Q: The target is a phosphoribosyltransferase from Enterobacterales, possibly one domain of it.

Target sequence: MMDLKDHNNQNHKKAIQTFSSLIIDELEHYIIGKKENKKDFTSVPFEVCVVPSHEEGKVSSALQTIAQKICGHYENGKVSQSLQRKTTVPSAHKDNGDRSVANHMATISVVSDVKNKVILLIDDVTTTGGSMIACVNLLKSKGARTVLPLALLETANYEE

Starting minibinder: MLKPNDALFAIIKLKVKDDGDEIDVTIKIEQFKSPDGKNVTILRVKPDDDDDDEIYTFIYLSDKPLSDEELAARIELAAKVLLKIDKN

Modelled complex:
């Protein structure tokens, strides 16, 4: 059982706080740009986008809360609702590598202006990478300047 | 602040292949315990010789240390994600 998806108040809050702190520590060291024009990632305006669930209209509340905490810590960060799942992905297509990416790209829309934006894209790895890959490709195809994917997973190793 | 004194660090270099294309990648692995006792595993994945500073980061929390098999599965997932991401 995964604490990010467990609505048990205590474990849910701990996982959100832990991931948020870990991500903030990582972002302190992120660099954007090339050669002599390199800048700290946190010194430029950026948006935090969450990869939508495989179900129409659903987004993880834990990932949204993490996005909000990141943007509360960094003045330059802003939560964005740039991605929306428009059609539920059929289960039969989840595990087909390239076909999985294509199905996610067909069912997710970019619903705000992302042209020239710097985007931190966060996802729960339980989407097995296909949704994240699709969202990176979609955002870039709509003109995003930079898309930095960051995947999170919590596993619980207890049995009933 | 979150990294305890006994953090473990490793670097793995992989060749990632797809349809005749081959890319060398470096994965930097860091493992430590969070203040609340969770096992943290961070994979930082980057193509070699790429002057692009985009880093693909995977953060895993677990109640128990990852087995070698579990860690290998996480590394494989990270490599697959990198291979599939559009370069533009």

All structures and effects on binding here are predicted from modelled interfaces rather than measured.

Trial 1 changes the binder by F32T+D36N+V40G+T57V. F32 and V40 rest on target L22, and D36 grazes target K14 and T18. T57 hydrogen-bonds to target Y30, touches L150, and pairs its backbone with P149 and A151. What happens?

A: Computed binding goes down sharply, so the starting design remains the reference, the design to beat. No reliable placement of the binder emerges. Shrinking F32 and V40 may strip the hydrophobic cover from target L22, but the changes cannot be separated.

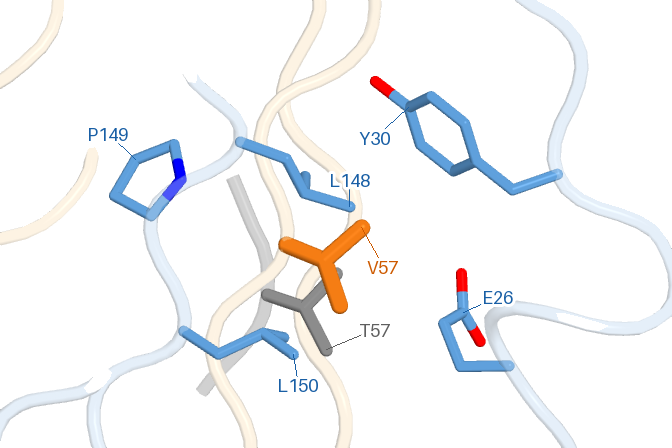
T57V near target Y30 and L150, with the old side chain gray, the new one orange and target residues blue. Only one of the repeated predictions is pictured each time, with dashes for its possible hydrogen bonds; the description keeps to bonds found in a majority of the models.

Q: Trial 2 is R44I+T57R+I59L+E70A. R44 forms a salt bridge with target E26, and E70 brushes target N157. I59, on the same strand as T57, contacts target F19, L22 and L152.

A: Computed binding goes down. Binder R57 takes over the bridge to target E26 but loses the backbone bond to P149, while L59 no longer reaches target F19. I44 and A70 make no lasting contact. Replacing beta-branched residues, which suit strands, may loosen the pairing.

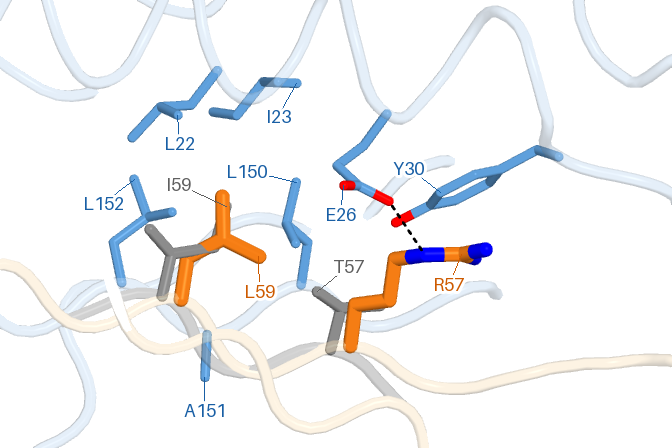
I59L and T57R beside target L22, E26 and Y30.

Q: Trial 3 is L61E+D63P+K64Y. L61 lies against target T18, F19 and E154, with backbone bonds to L153 and T155. D63 and K64 skim the target around N157.

A: There is a large drop in computed binding. E61 keeps only target F19 and the L153 bond, P63 touches target T155, and Y64 finds no stable partner. Binder K38 also loses its bridge to target E154. A carboxylate probably fits poorly between an aromatic ring and another acid.

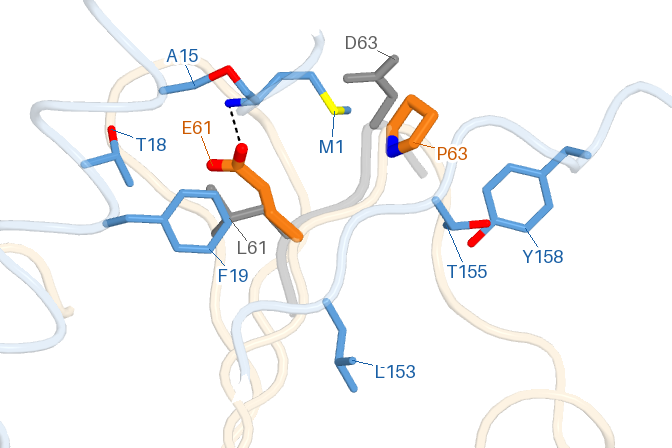
L61E and D63P near target F19, L153 and T155.

Q: What about trial 4, K38P+R74H+K80R+K84L? K38 bridges to target E154, and K84 bridges to target D98 while touching I133. On the same helix, R74 grazes target L153 and T155, and K80 has no regular partner.

A: Computed binding falls a long way. Binder H74 meets target L153 and L84 keeps target I133, but both salt bridges vanish. Their loss may contribute, as may proline disturbing a binder strand.

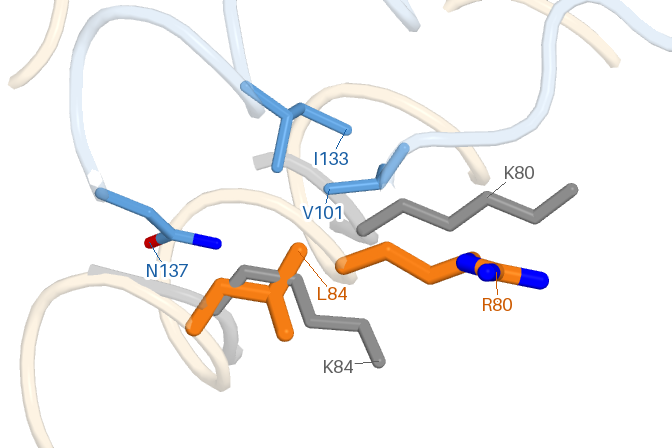
K84L and K80R near target I133 and N137, with the old binder laid onto the new pose.

Q: Trial 5 is L61Y+S62T+N88E. Besides replacing the leucine at target F19, it alters S62, lightly touching target T155 and N157, and N88, lightly touching target K140.

A: Computed binding goes down steeply. Y61 reaches target A15 and T62 touches target T155, while E88 holds nothing. The backbone bond from position 61 to T155 disappears, and binder I59 loses target F19, so the bulky tyrosine may crowd the site.

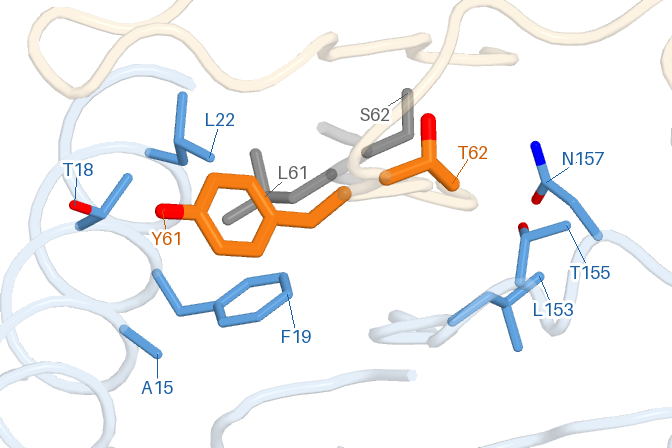
L61Y and S62T near target A15, F19 and T155.

Q: Trial 6 is E54Y+I55F+L61F+L77S. E54 bridges to target K140 and touches L148, I55 brushes target Y30, L148 and P149, and L77 sits on target V125 and T128.

A: Computed binding drops. F61 keeps leucine's contacts and adds target L22, and the F55 backbone bonds to target Y30. However, Y54 trades its bridge for contact with target T146, and S77 hardly reaches the target. Those losses may outweigh the gains.

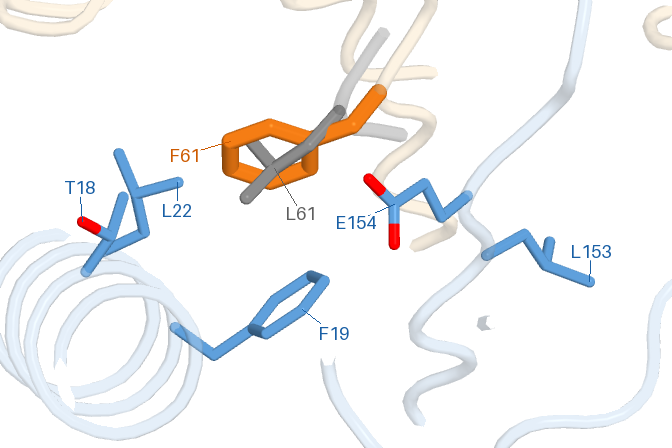
L61F beside target T18, F19 and L22.

Q: Trial 7 is L61T alone, replacing the leucine against target T18, F19 and E154.

A: Computed binding goes down. Threonine preserves the backbone bonds and the contact with target F19, but misses T18 and E154. Strand pairing alone seems insufficient: this site appears to favor a longer, nonpolar side chain.

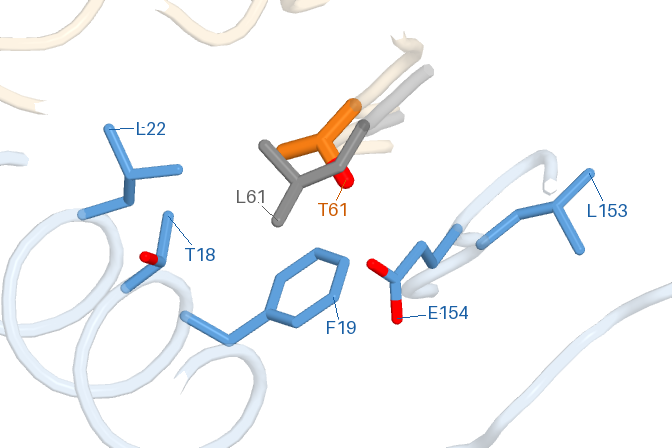
L61T beside target T18, F19 and E154.

Q: And trial 8, L61M at the same site?

A: Computed binding holds about level, and the reference stays. Methionine touches target A15, T18 and F19, though the E154 contact and backbone bonds no longer appear. Its flexible, nonpolar chain seems an adequate substitute for leucine.

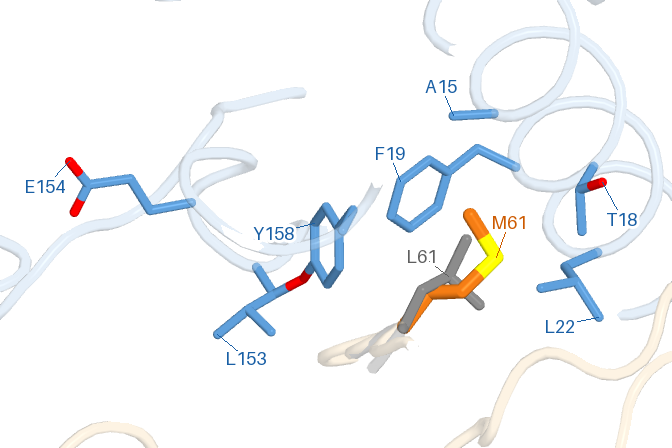
L61M beside target A15, T18 and F19.

Q: Trial 9 is L61D+E70D+L77M, changing the binder's contacts at target F19, N157 and V125/T128, respectively.

A: Computed binding plunges, and the model cannot settle on a bound arrangement. Aspartate is a plausible culprit, being short and charged at a largely nonpolar site, though it is not tested alone.

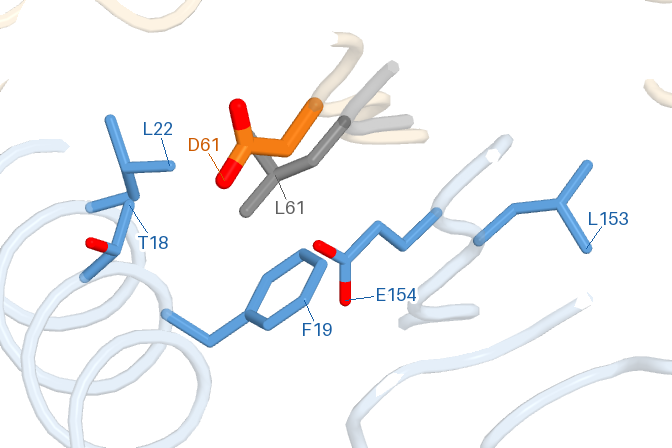
L61D near target F19 and E154.

Q: Trial 10 is D51S+I59G+L61F+K84Q. D51 skims target K34 and K35. I59 and L61 cover target F19, and K84 bridges to target D98.

A: Computed binding goes down heavily, again without a trustworthy pose. Glycine removes a central hydrophobic side chain and makes the strand more flexible, which could compound the loss of lysine's charge.

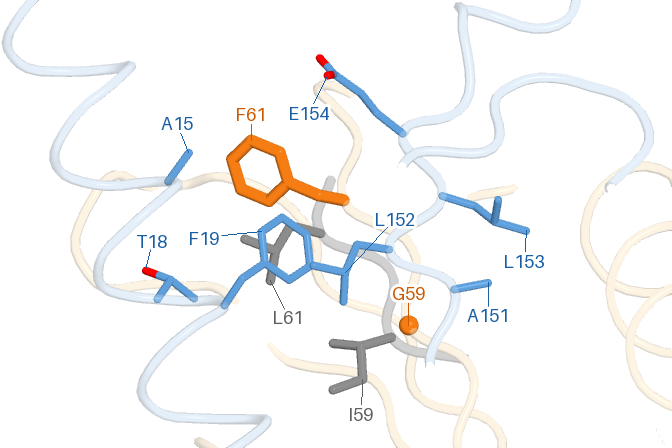
L61F and I59G near target F19 and L152.

Q: Trial 11 is I55V. This loop isoleucine only brushes target Y30, L148 and P149.

A: Computed binding goes up, and I55V enters the reference. Valine still only grazes target Y30 and L148. Elsewhere, binder M1 gains contact with target L22 and a backbone bond to D25, while binder D19 nears the like-charged target D98. The local contacts don't explain the gain.

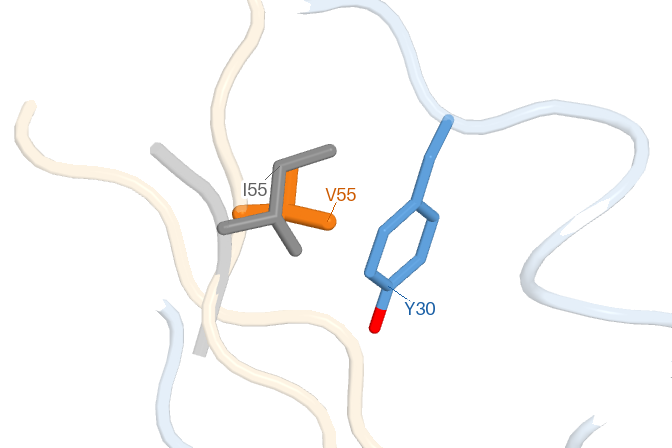
I55V beside target Y30.

Q: Trial 12 is Y56F+Y60I+L61M+D63K. Y56 rests on target P149, Y60 on L153, and L61 on T18, F19 and E154. D63 skims target T155 through N157.

A: Computed binding rises, and all four changes carry forward. F56 adds target M132 and A151, I60 keeps L153, M61 reaches A15 with its backbone bonds intact, and K63 meets Y158. Dropping the hydroxyl at 56 may suit that nonpolar patch, and removing an acid may suit the target's acidic tail. L61M was neutral alone, so the gain likely involves the others.

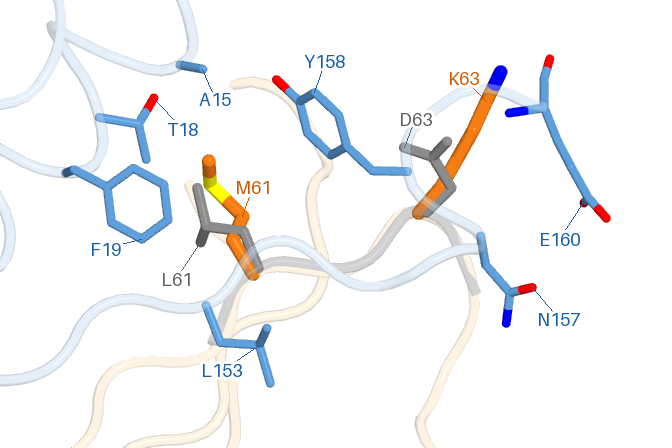
L61M and D63K near target A15, F19 and Y158.

Q: Trial 13 is A7P+E54D+T57V+L77K. A7 has no lasting contact, and E54 bridges to target K140. T57 hydrogen-bonds to target Y30 and touches E26 and L150. L77 now lies on target T127 and T128.

A: Computed binding is about unchanged, so nothing is kept. D54 preserves the bridge, V57 replaces the Y30 hydrogen bond with packing, and P7 and K77 stay unengaged. That hydrogen bond appears dispensable, though gains and losses could be cancelling.

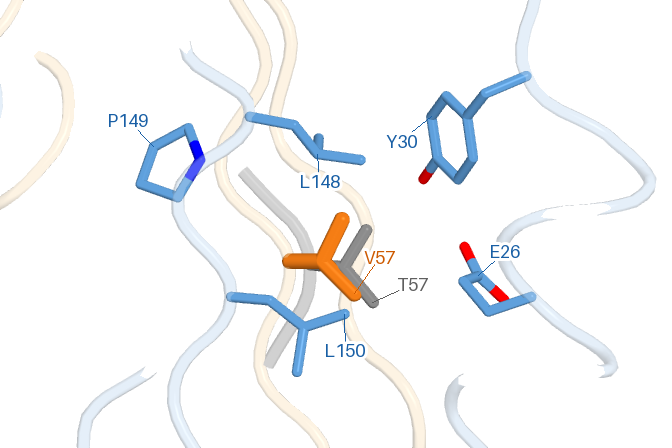
T57V among target E26, Y30 and L150.

Q: Trial 14 is E70T, at a helix residue that just brushes target N157.

A: Computed binding scarcely moves, and the reference stands. Threonine touches target E160, but this peripheral contact seems to matter little.

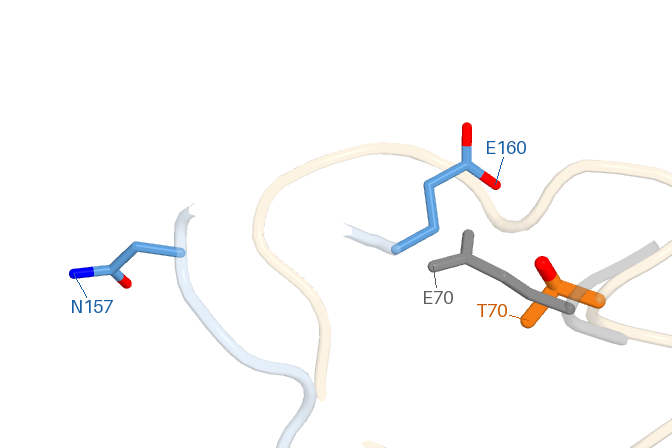
E70T near target N157 and E160.

Q: Trial 15 is F56A+I60Y+R74V+V81S. F56 contacts target M132, P149 and A151. I60 and R74 both touch target L153, and V81 touches target I133.

A: Computed binding goes down. A56 only grazes target P149 and V74 loses contact, while Y60 and S81 keep their partners. Losing the ring at 56 and putting a polar serine against target I133 probably weaken hydrophobic packing.

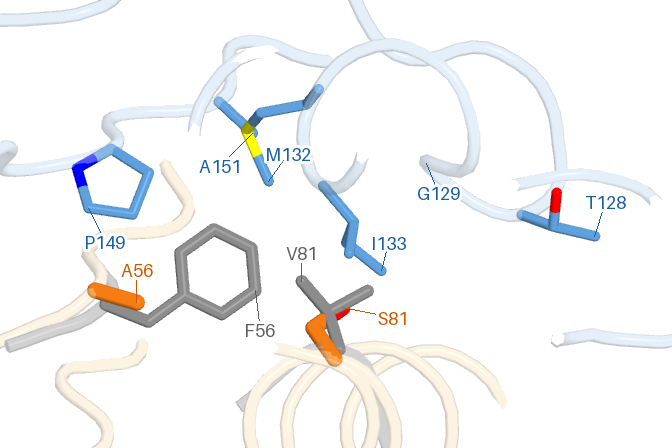
F56A and V81S near target M132, I133 and P149.

Q: Trial 16 is R44L+K63R+R74L. R44 bridges to target E26, K63 touches target Y158, and R74 touches target L153.

A: Computed binding stays roughly where it is, as does the reference. Both leucines make only faint contact, while R63 adds a backbone bond to target N157. Binder K3 now bridges to target E26, perhaps compensating for R44.

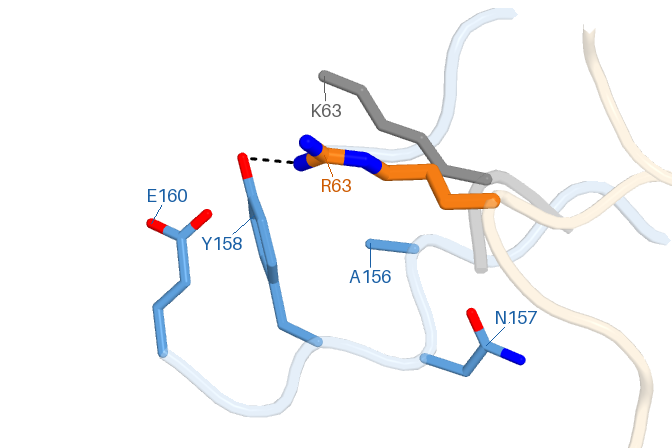
K63R near target N157 and Y158.

Q: Trial 17 is M1H. The binder's first residue now just skims target D25.

A: No real shift in computed binding follows, and methionine stays. Histidine makes no persistent contact, suggesting this side chain contributes little.

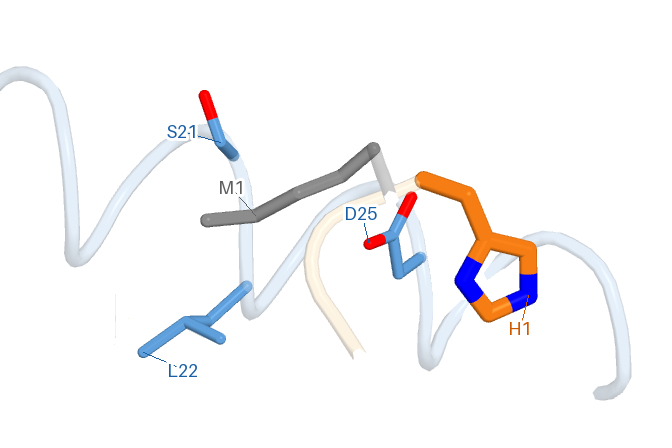
M1H near target S21, L22 and D25.

Q: Trial 18 is L2V+T57V+F58L. L2 currently lacks a stable partner, T57 hydrogen-bonds to target Y30, and F58 touches target V125, A151 and L153.

A: Computed binding goes up, making this the reference. V57 nestles against target E26, Y30 and L150 with its backbone pairing intact. L58 keeps only target A151, V2 grazes target D25, and binder V55 settles against target Y30. Valine may suit the ring and leucine beside it, but T57V also appeared in neutral and unfavorable combinations, so it cannot take sole credit.

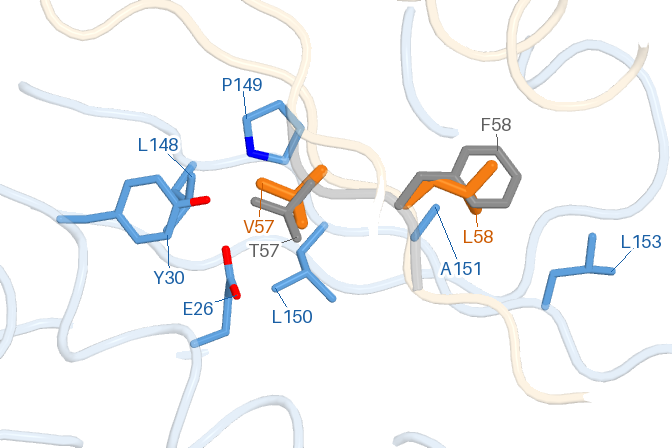
T57V and F58L near target Y30, L150 and A151.

Q: Which design is best overall?

A: The one from trial 18, carrying L2V+I55V+Y56F+T57V+F58L+Y60I+L61M+D63K. Its computed binding is far above the start, with a confidently predicted interface.

Final sequence: MVKPNDALFAIIKLKVKDDGDEIDVTIKIEQFKSPDGKNVTILRVKPDDDDDDEVFVLIIMSKKPLSDEELAARIELAAKVLLKIDKN

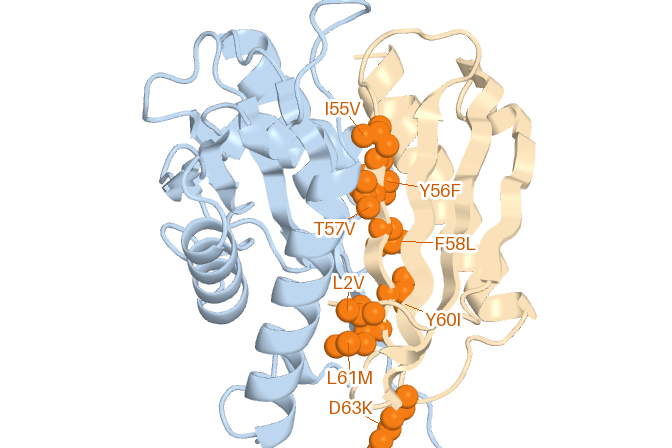
The final complex, with the target pale blue, the binder pale orange and side chains that differ from the start as orange spheres.

Q: What does this target want from a binder?

A: The predictions favor a binder strand whose positions 57, 59 and 61 pair through their backbones with target P149, A151, L153 and T155. Its side chains are best largely nonpolar: phenylalanine at 56 over target P149, valine at 57 by Y30 and L150, isoleucine at 59 against F19, L22 and L152, and leucine or methionine at 61 against T18 and F19. Moderately sized aliphatic residues serve at 58 and 60, and valine is favored at 55.

Around that strand, the favored designs keep binder F32 and V40 over target L22, V81 and I85 against target I133, and positive charges facing target E26 and D98. Binder positions 1 and 70 look tolerant.

The predictions argue against threonine at 61 and, less directly because they come with other changes, against acids or tyrosine there, glycine or proline in the contacting strands, and shrinking the hydrophobic side chains at 56 and 59.